# Minibinder mutations against a Eubacteriales pyridoxamine 5'-phosphate oxidase domain protein

The binder covers a largely nonpolar surface of phenylalanine, proline, leucine, valine and methionine, interspersed with exposed backbone and polar side chains. This surface belongs to the target, a pyridoxamine 5'-phosphate oxidase N-terminal domain-containing protein from Eubacteriales.

Target sequence: MKVLDEKVIDLLTKEPLWWLGTYSNEPNVVPVGFKEVAEDGTLIVGDVFLNHTLKNINENGKIVVTAGGSNGMVAYQIKGTAVHVTEGPYVEKYKKVAETMFKGQVSAKGALIITPEKVIVASPGPKNNMEM

Starting minibinder: SKEYFNELAKKIDEYMEEMAKKYDNKLARKLYKAFREYVEEVKDDPSDEDLKTMIQMAFTFMQLLNQ

The 67-residue binder meets the target through helix 2, helix 3 and its C-terminus. Each round mutates the parent sequence, meaning the best design so far. All structures and changes in binding are computed, and none is confirmed by experiment.

## Round 1: Asn25Asp

Asn25Asp leaves predicted affinity about the same. This binder loop position makes no lasting contact with the target as either an amide or an acid, and the mutation is not kept.

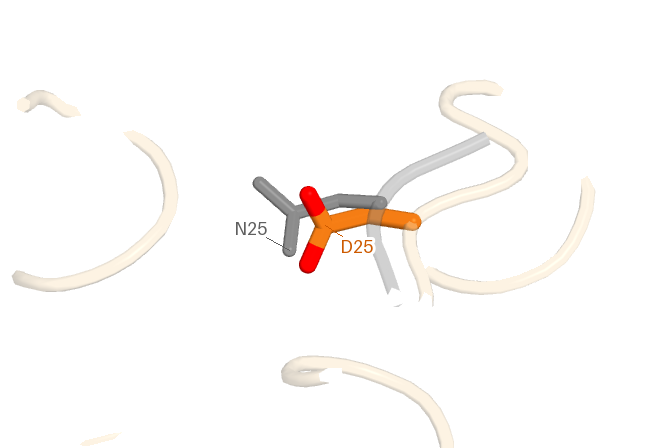
Asn25Asp, with the old side chain gray and the new one orange; target residues, blue in other close-ups, are too distant to appear. Dashes in these pictures mark polar contacts in a single prediction; only those that persist from model to model count as bonds in the text.

## Round 2: Ala34Val and Leu64Lys

With Ala34Val and Leu64Lys, the design scores about level with the parent sequence, which stays. On helix 2, valine keeps alanine's contact with target Phe102 and adds Lys103. On helix 3, lysine rests against target Phe49 as leucine does, probably through its hydrocarbon stem. Binder Leu27 and Leu31 lose target Val106.

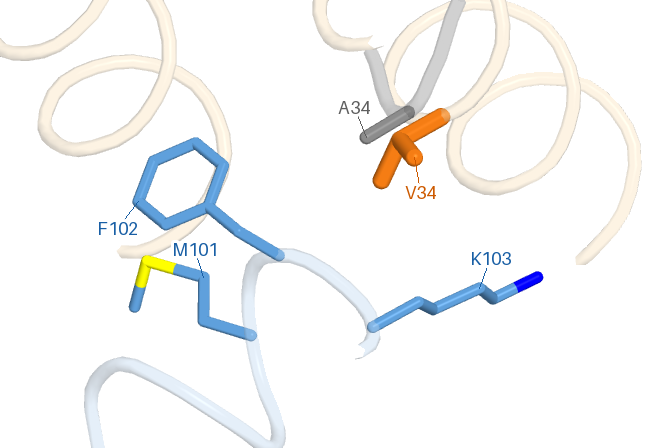
Ala34Val beside target Met101, Phe102 and Lys103.

## Round 3: Gln56Ile and Gln67Asp

Gln56Ile and Gln67Asp leave the modelled interaction essentially unchanged. On helix 3, isoleucine keeps the packing against target Gly33, Phe34 and Met101 but gives up a hydrogen bond to the Gly33 backbone. At the C-terminus, aspartate leaves target Phe49 and hydrogen-bonds with Asn28, Asn51, His52 and Thr53. Binder Ile55 loses target Pro16. Gains and losses may cancel, and the pair is set aside.

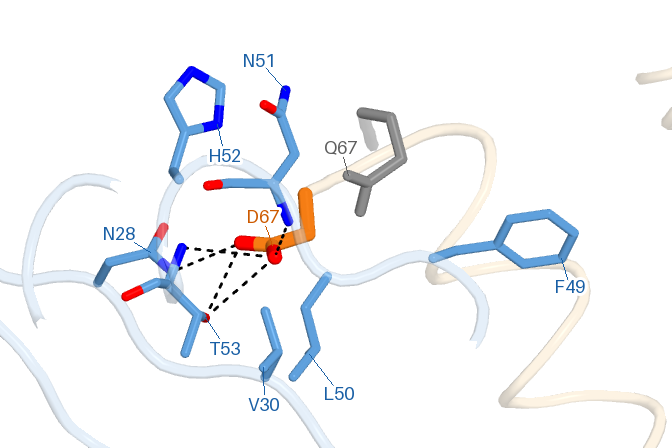
Gln67Asp near target Asn28 and Phe49 through Thr53, with the old binder overlaid on the new pose.

## Round 4: Gln63Asn and Gln67Asp

Predicted affinity rises with Gln63Asn and Gln67Asp, and both enter the parent sequence. Binder Asp67 again trades target Phe49 for hydrogen bonds with Asn28, Asn51, His52 and Thr53. On helix 3, the shorter Asn63 keeps the bond to the target Pro31 backbone but releases Phe49, which binder Leu27 and Leu31 now touch. The polar network and this repacking may work together, though neither mutation is tested alone.

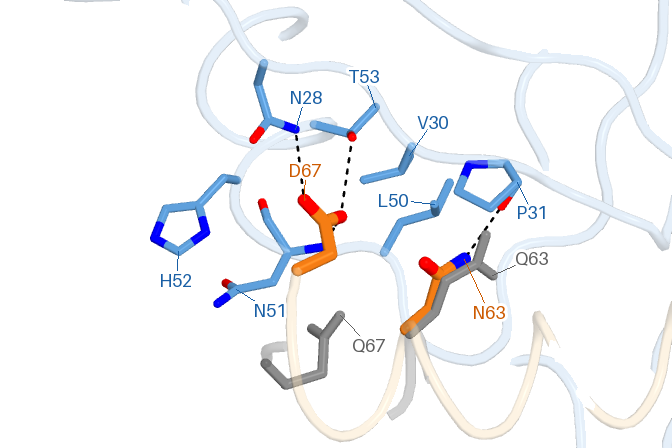
Gln67Asp and Gln63Asn near target Asn28, Pro31 and Leu50 through Thr53, with the old binder overlaid on the new pose.

## Round 5: Phe59Met and Asp67Asn

Phe59Met with Asp67Asn scores below the parent sequence and is dropped. The variant cannot be placed reliably on the target, so its contacts are unknown. It removes a helix 3 ring that lies against target Leu17, Trp19 and Pro31, along with the terminal side chain's charge. Either loss could matter.

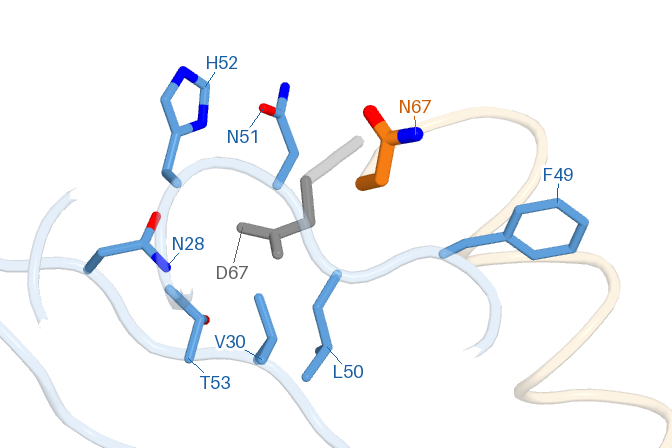
Asp67Asn beside target Asn28, Asn51, His52 and Thr53.

## Round 6: Glu37Val and Lys52Arg

After Glu37Val and Lys52Arg, the modelled interaction gets weaker, so neither is kept. On helix 2, valine only grazes target Lys103, against which glutamate packs. On helix 3, arginine retains lysine's contacts with target Lys14 and Pro16 and adds a bond to the Glu15 backbone, but it approaches the positive Lys35. Charge repulsion or lost packing may be responsible.

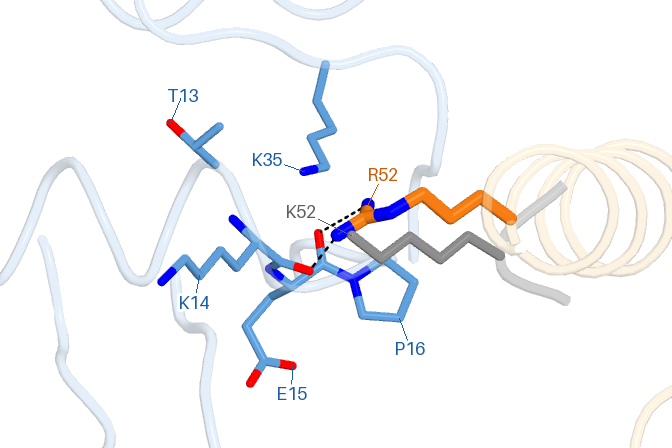
Lys52Arg among target Lys14, Glu15, Pro16 and Lys35.

## Round 7: Met54Ile

Met54Ile lowers predicted affinity and is discarded. Neither side chain at this helix 3 position steadily touches the target. Nearby, binder Gln56 exchanges its bond to the target Pro16 backbone for contact with Phe34 and Met101. A beta-branched residue might disturb the helix, but the contacts offer no clear explanation.

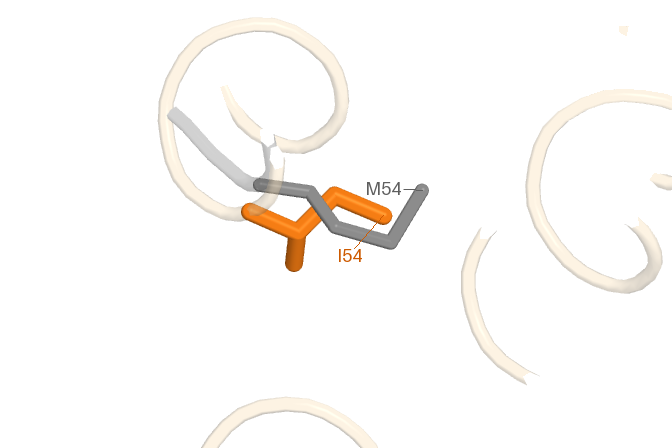
Met54Ile, with no target residue near enough to show.

## Round 8: Glu37Ala and Leu64Ile

The design carrying Glu37Ala and Leu64Ile scores far below the parent sequence and is rejected. No dependable model of the complex emerges. In the parent sequence, Glu37 touches target Lys103 and Leu64 touches target Phe49, so shortening one and reshaping the other may loosen both helices' hold.

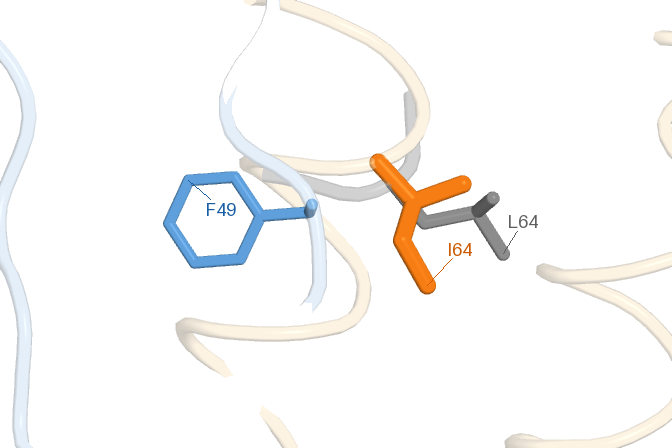
Leu64Ile next to target Phe49.

## Round 9: Lys52Tyr

With Lys52Tyr alone, predicted affinity falls, and lysine stays. Tyrosine still lies against target Pro16 but lacks the hydrogen bond to the Lys14 backbone. Binder Gln56 also loses its bond to target Pro16, and binder Phe59 loses target Trp19. A flexible hydrogen-bond donor seems to suit this edge better than a ring.

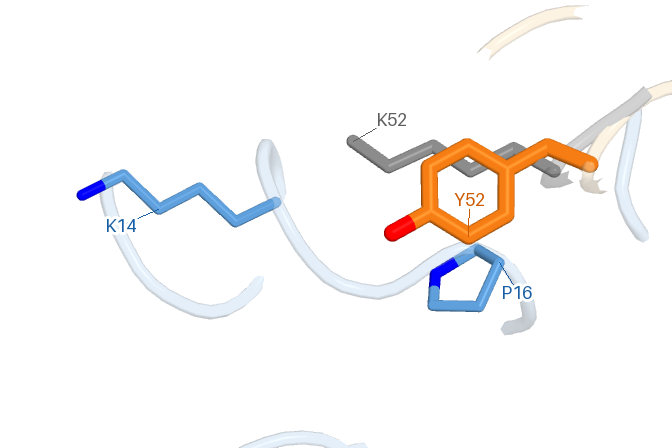
Lys52Tyr beside target Lys14 and Pro16.

## Round 10: Glu37Ile and Asp67Ala

Glu37Ile and Asp67Ala weaken the modelled interaction and are not carried forward. The binder's placement is uncertain, including whether isoleucine keeps glutamate's contact with target Lys103. Alanine cannot reproduce aspartate's side-chain bonds to target Asn28 and Thr53, which plausibly contributes.

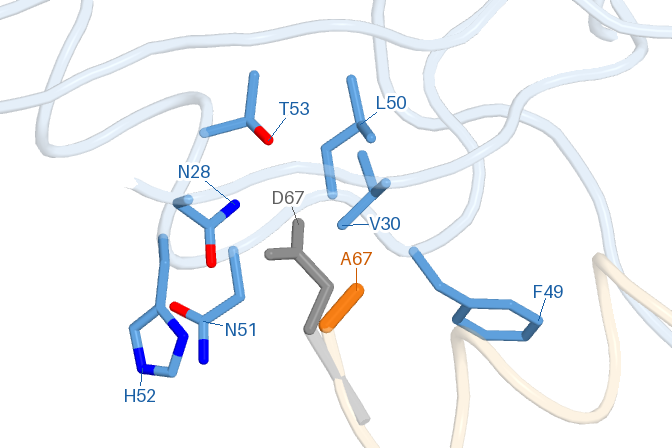
Asp67Ala near target Asn28, Val30 and Thr53.

## Round 11: Tyr4Arg and Leu65Phe

Tyr4Arg with Leu65Phe scores above the parent sequence and replaces it. Neither position, on helix 1 and helix 3 respectively, has a stable target contact before or after. Binder Thr60 gains target Val48, while binder Leu27 and Phe59 lose target Val106 and Trp19, respectively. These shifts do not readily explain the gain.

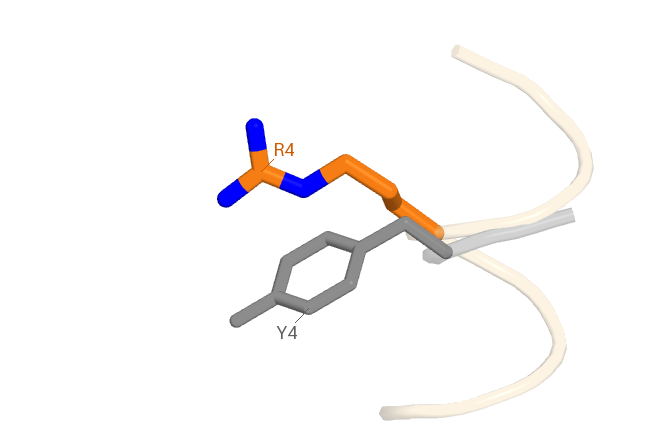
Tyr4Arg, with no target residue in drawing range.

## Round 12: Gln56Ile

With Gln56Ile on its own, the modelled interaction gets stronger, and the mutation is kept. Glutamine's bonds to the backbone of target Pro16 and Gly33 give way to packing against Phe34 and Met101 as well as Gly33. Binder Thr53 also reaches target Met101, and binder Phe59 regains target Trp19. Isoleucine probably suits this nonpolar patch, although the neutral result in round 3 suggests that the surrounding sequence matters.

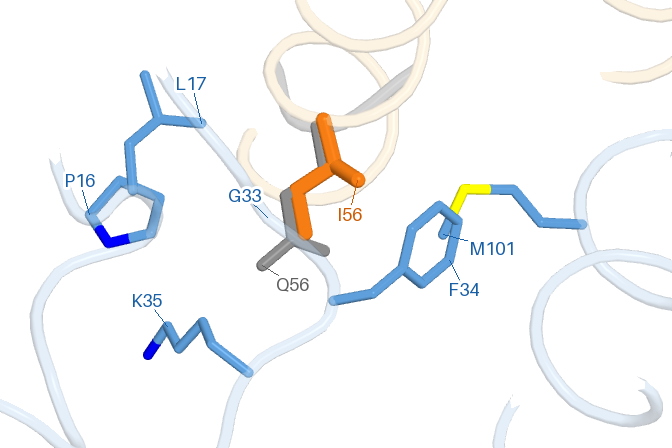
Gln56Ile among target Pro16, Gly33, Phe34 and Met101.

## Round 13: Ala34Val

Ala34Val by itself makes little difference to predicted affinity, so alanine remains. Both side chains touch target Phe102 and Lys103, and the extra bulk finds no new partner. Binder Met62 picks up target Pro31 without evident benefit.

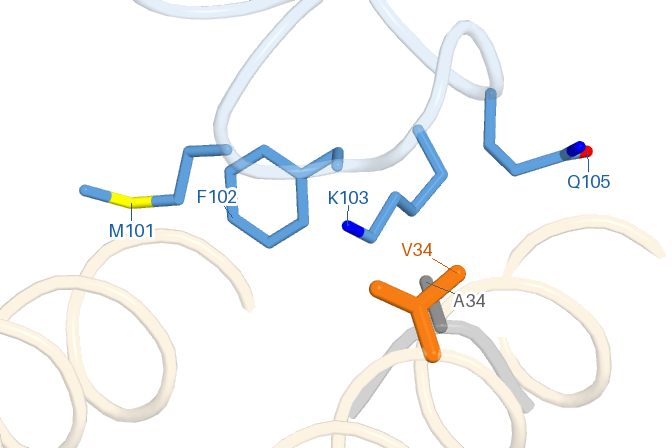
Ala34Val near target Phe102, Lys103 and Gln105.

## Round 14: Asp67Ser

Asp67Ser scores below the parent sequence and is dropped. Serine has main-chain bonds with target Asn51 and His52 and bonds to the Phe49 backbone, but loses target Asn28 and Thr53 and the surrounding packing. This single mutation points to the value of the carboxylate, which can accept hydrogen bonds from several directions.

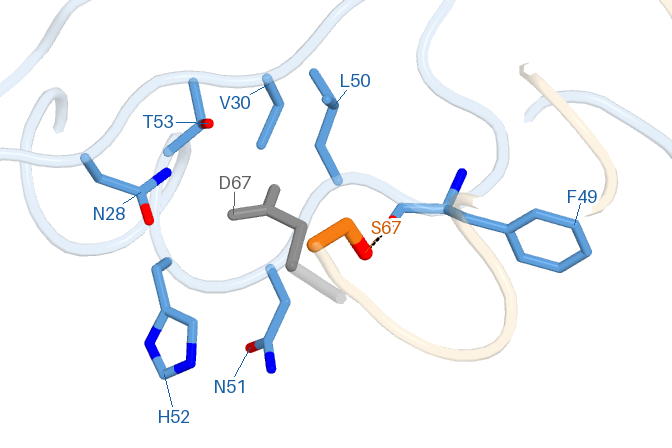
Asp67Ser beside target Asn28, Phe49, Asn51, His52 and Thr53.

## Round 15: Lys52Trp and Phe59Ile

When Lys52Trp and Phe59Ile are combined, predicted affinity falls, and the parent sequence stands. Tryptophan covers target Pro16 and Leu17 but, like tyrosine, forfeits the Lys14 backbone bond. Isoleucine keeps target Leu17 and Pro31 while exchanging Trp19 for Val32. The missing hydrogen bond or the missing aromatic contact could account for the decline.

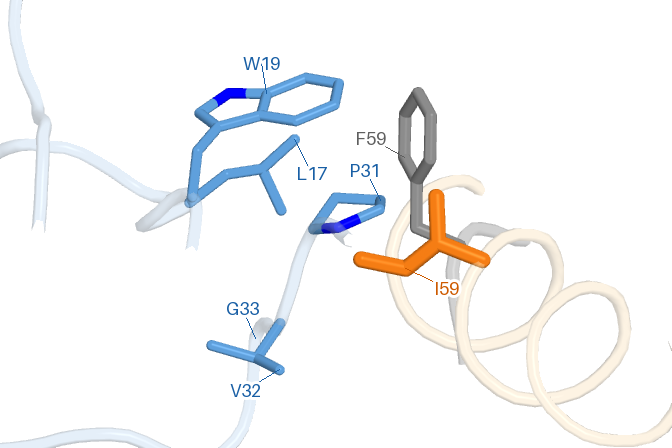
Phe59Ile among target Leu17, Trp19, Pro31 and Val32.

## Round 16: Glu37Asp and Glu41Trp

Glu37Asp and Glu41Trp make the modelled interaction weaker and are discarded. Glu41, on binder helix 2, forms a salt bridge with target Lys103, whereas tryptophan finds no steady partner. Binder Asp37 forms its own bridge to that lysine, which apparently does not compensate.

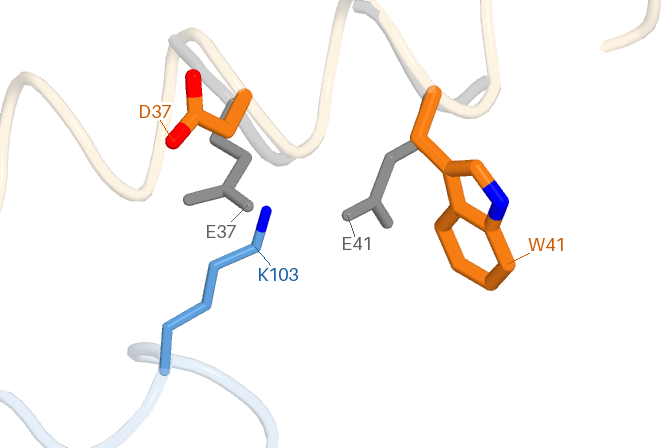
Glu37Asp and Glu41Trp with target Lys103.

## Round 17: Leu31Tyr and Asp67Ser

With Leu31Tyr and Asp67Ser, predicted affinity falls sharply, and neither is retained. On helix 2, tyrosine touches target Phe49, Phe102 and Val106, just as leucine does. Serine again loses the bonds to target Asn28 and Thr53. The drop exceeds that for serine alone, suggesting that the larger, more polar tyrosine fits this nonpolar cluster poorly.

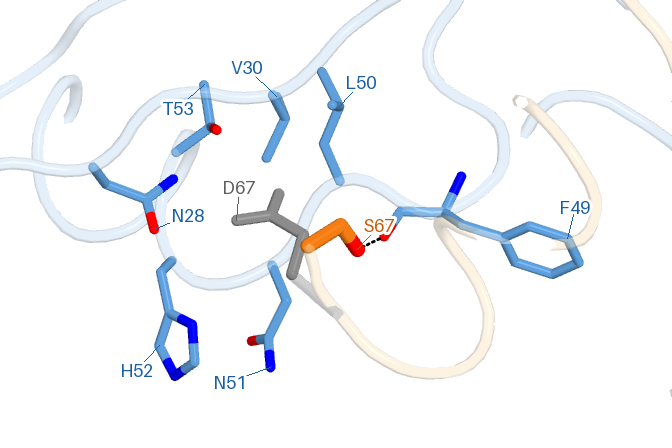
Asp67Ser near target Asn28, Val30 and Phe49 through Thr53.

## Round 18: Leu27His and Ile55Met

Leu27His plus Ile55Met scores below the parent sequence and is set aside. On helix 2, histidine keeps target Phe49 but loses Val106. On helix 3, methionine touches target Pro16 in place of Leu17, and binder Phe59 loses target Trp19. Poorer nonpolar packing at either site may be the cause.

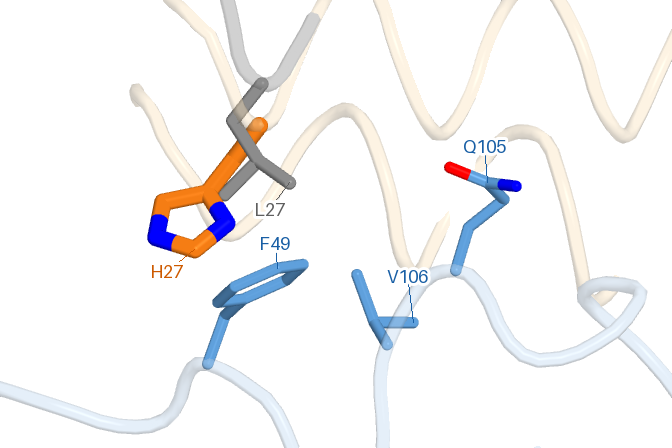
Leu27His beside target Phe49, Gln105 and Val106.

## Round 19: Tyr32Leu and Glu41Lys

Following Tyr32Leu and Glu41Lys, the modelled interaction gets weaker, leaving the parent sequence in place. Position 32, on helix 2, has no persistent target contact in either form. Lysine at binder position 41 removes the salt bridge to target Lys103, a likely cost, although an effect of Tyr32Leu on the fold cannot be excluded.

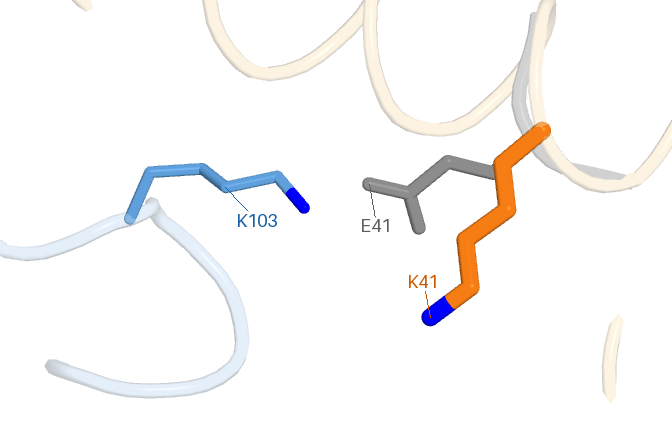
Glu41Lys next to target Lys103.

## The final design

The best design comes from round 12 and carries Tyr4Arg, Gln56Ile, Gln63Asn, Leu65Phe and Gln67Asp. It scores far above the starting design, and its interface is predicted with confidence.

Final sequence: SKERFNELAKKIDEYMEEMAKKYDNKLARKLYKAFREYVEEVKDDPSDEDLKTMIIMAFTFMNLFND

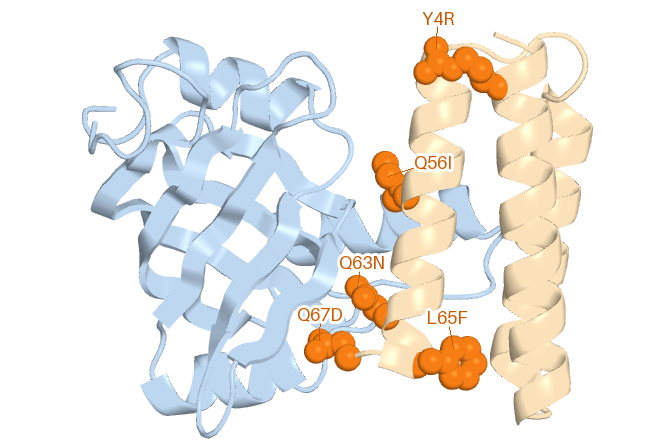
The final complex, with the target pale blue, the binder pale orange and side chains that differ from the start as orange spheres.

## What this target wants from a binder

The predictions favor a nonpolar center. On binder helix 3, Ile56 meets target Phe34 and Met101, while binder Phe59 meets target Leu17, Trp19 and Pro31. Binder Ile55, Met57, Thr60 and Leu64 extend this face. On helix 2, Leu27 and Leu31 supply aliphatic packing against target Phe49 and Val106, and binder position 34 accepts alanine or valine.

Around that center, they favor specific polar groups. Binder Asp67 has the clearest support, bonding with target Asn28 and Asn51 through Thr53. Binder Lys52 and Asn63 bond to exposed target backbone, and the binder's acidic Glu37 and Glu41 face target Lys103.

Single mutations argue against serine at binder position 67, tyrosine at 52 and isoleucine at 54. Paired mutations suggest, less firmly, avoiding polar rings at 27 and 31, the loss of the ring at 59, and the replacement of either glutamate facing target Lys103.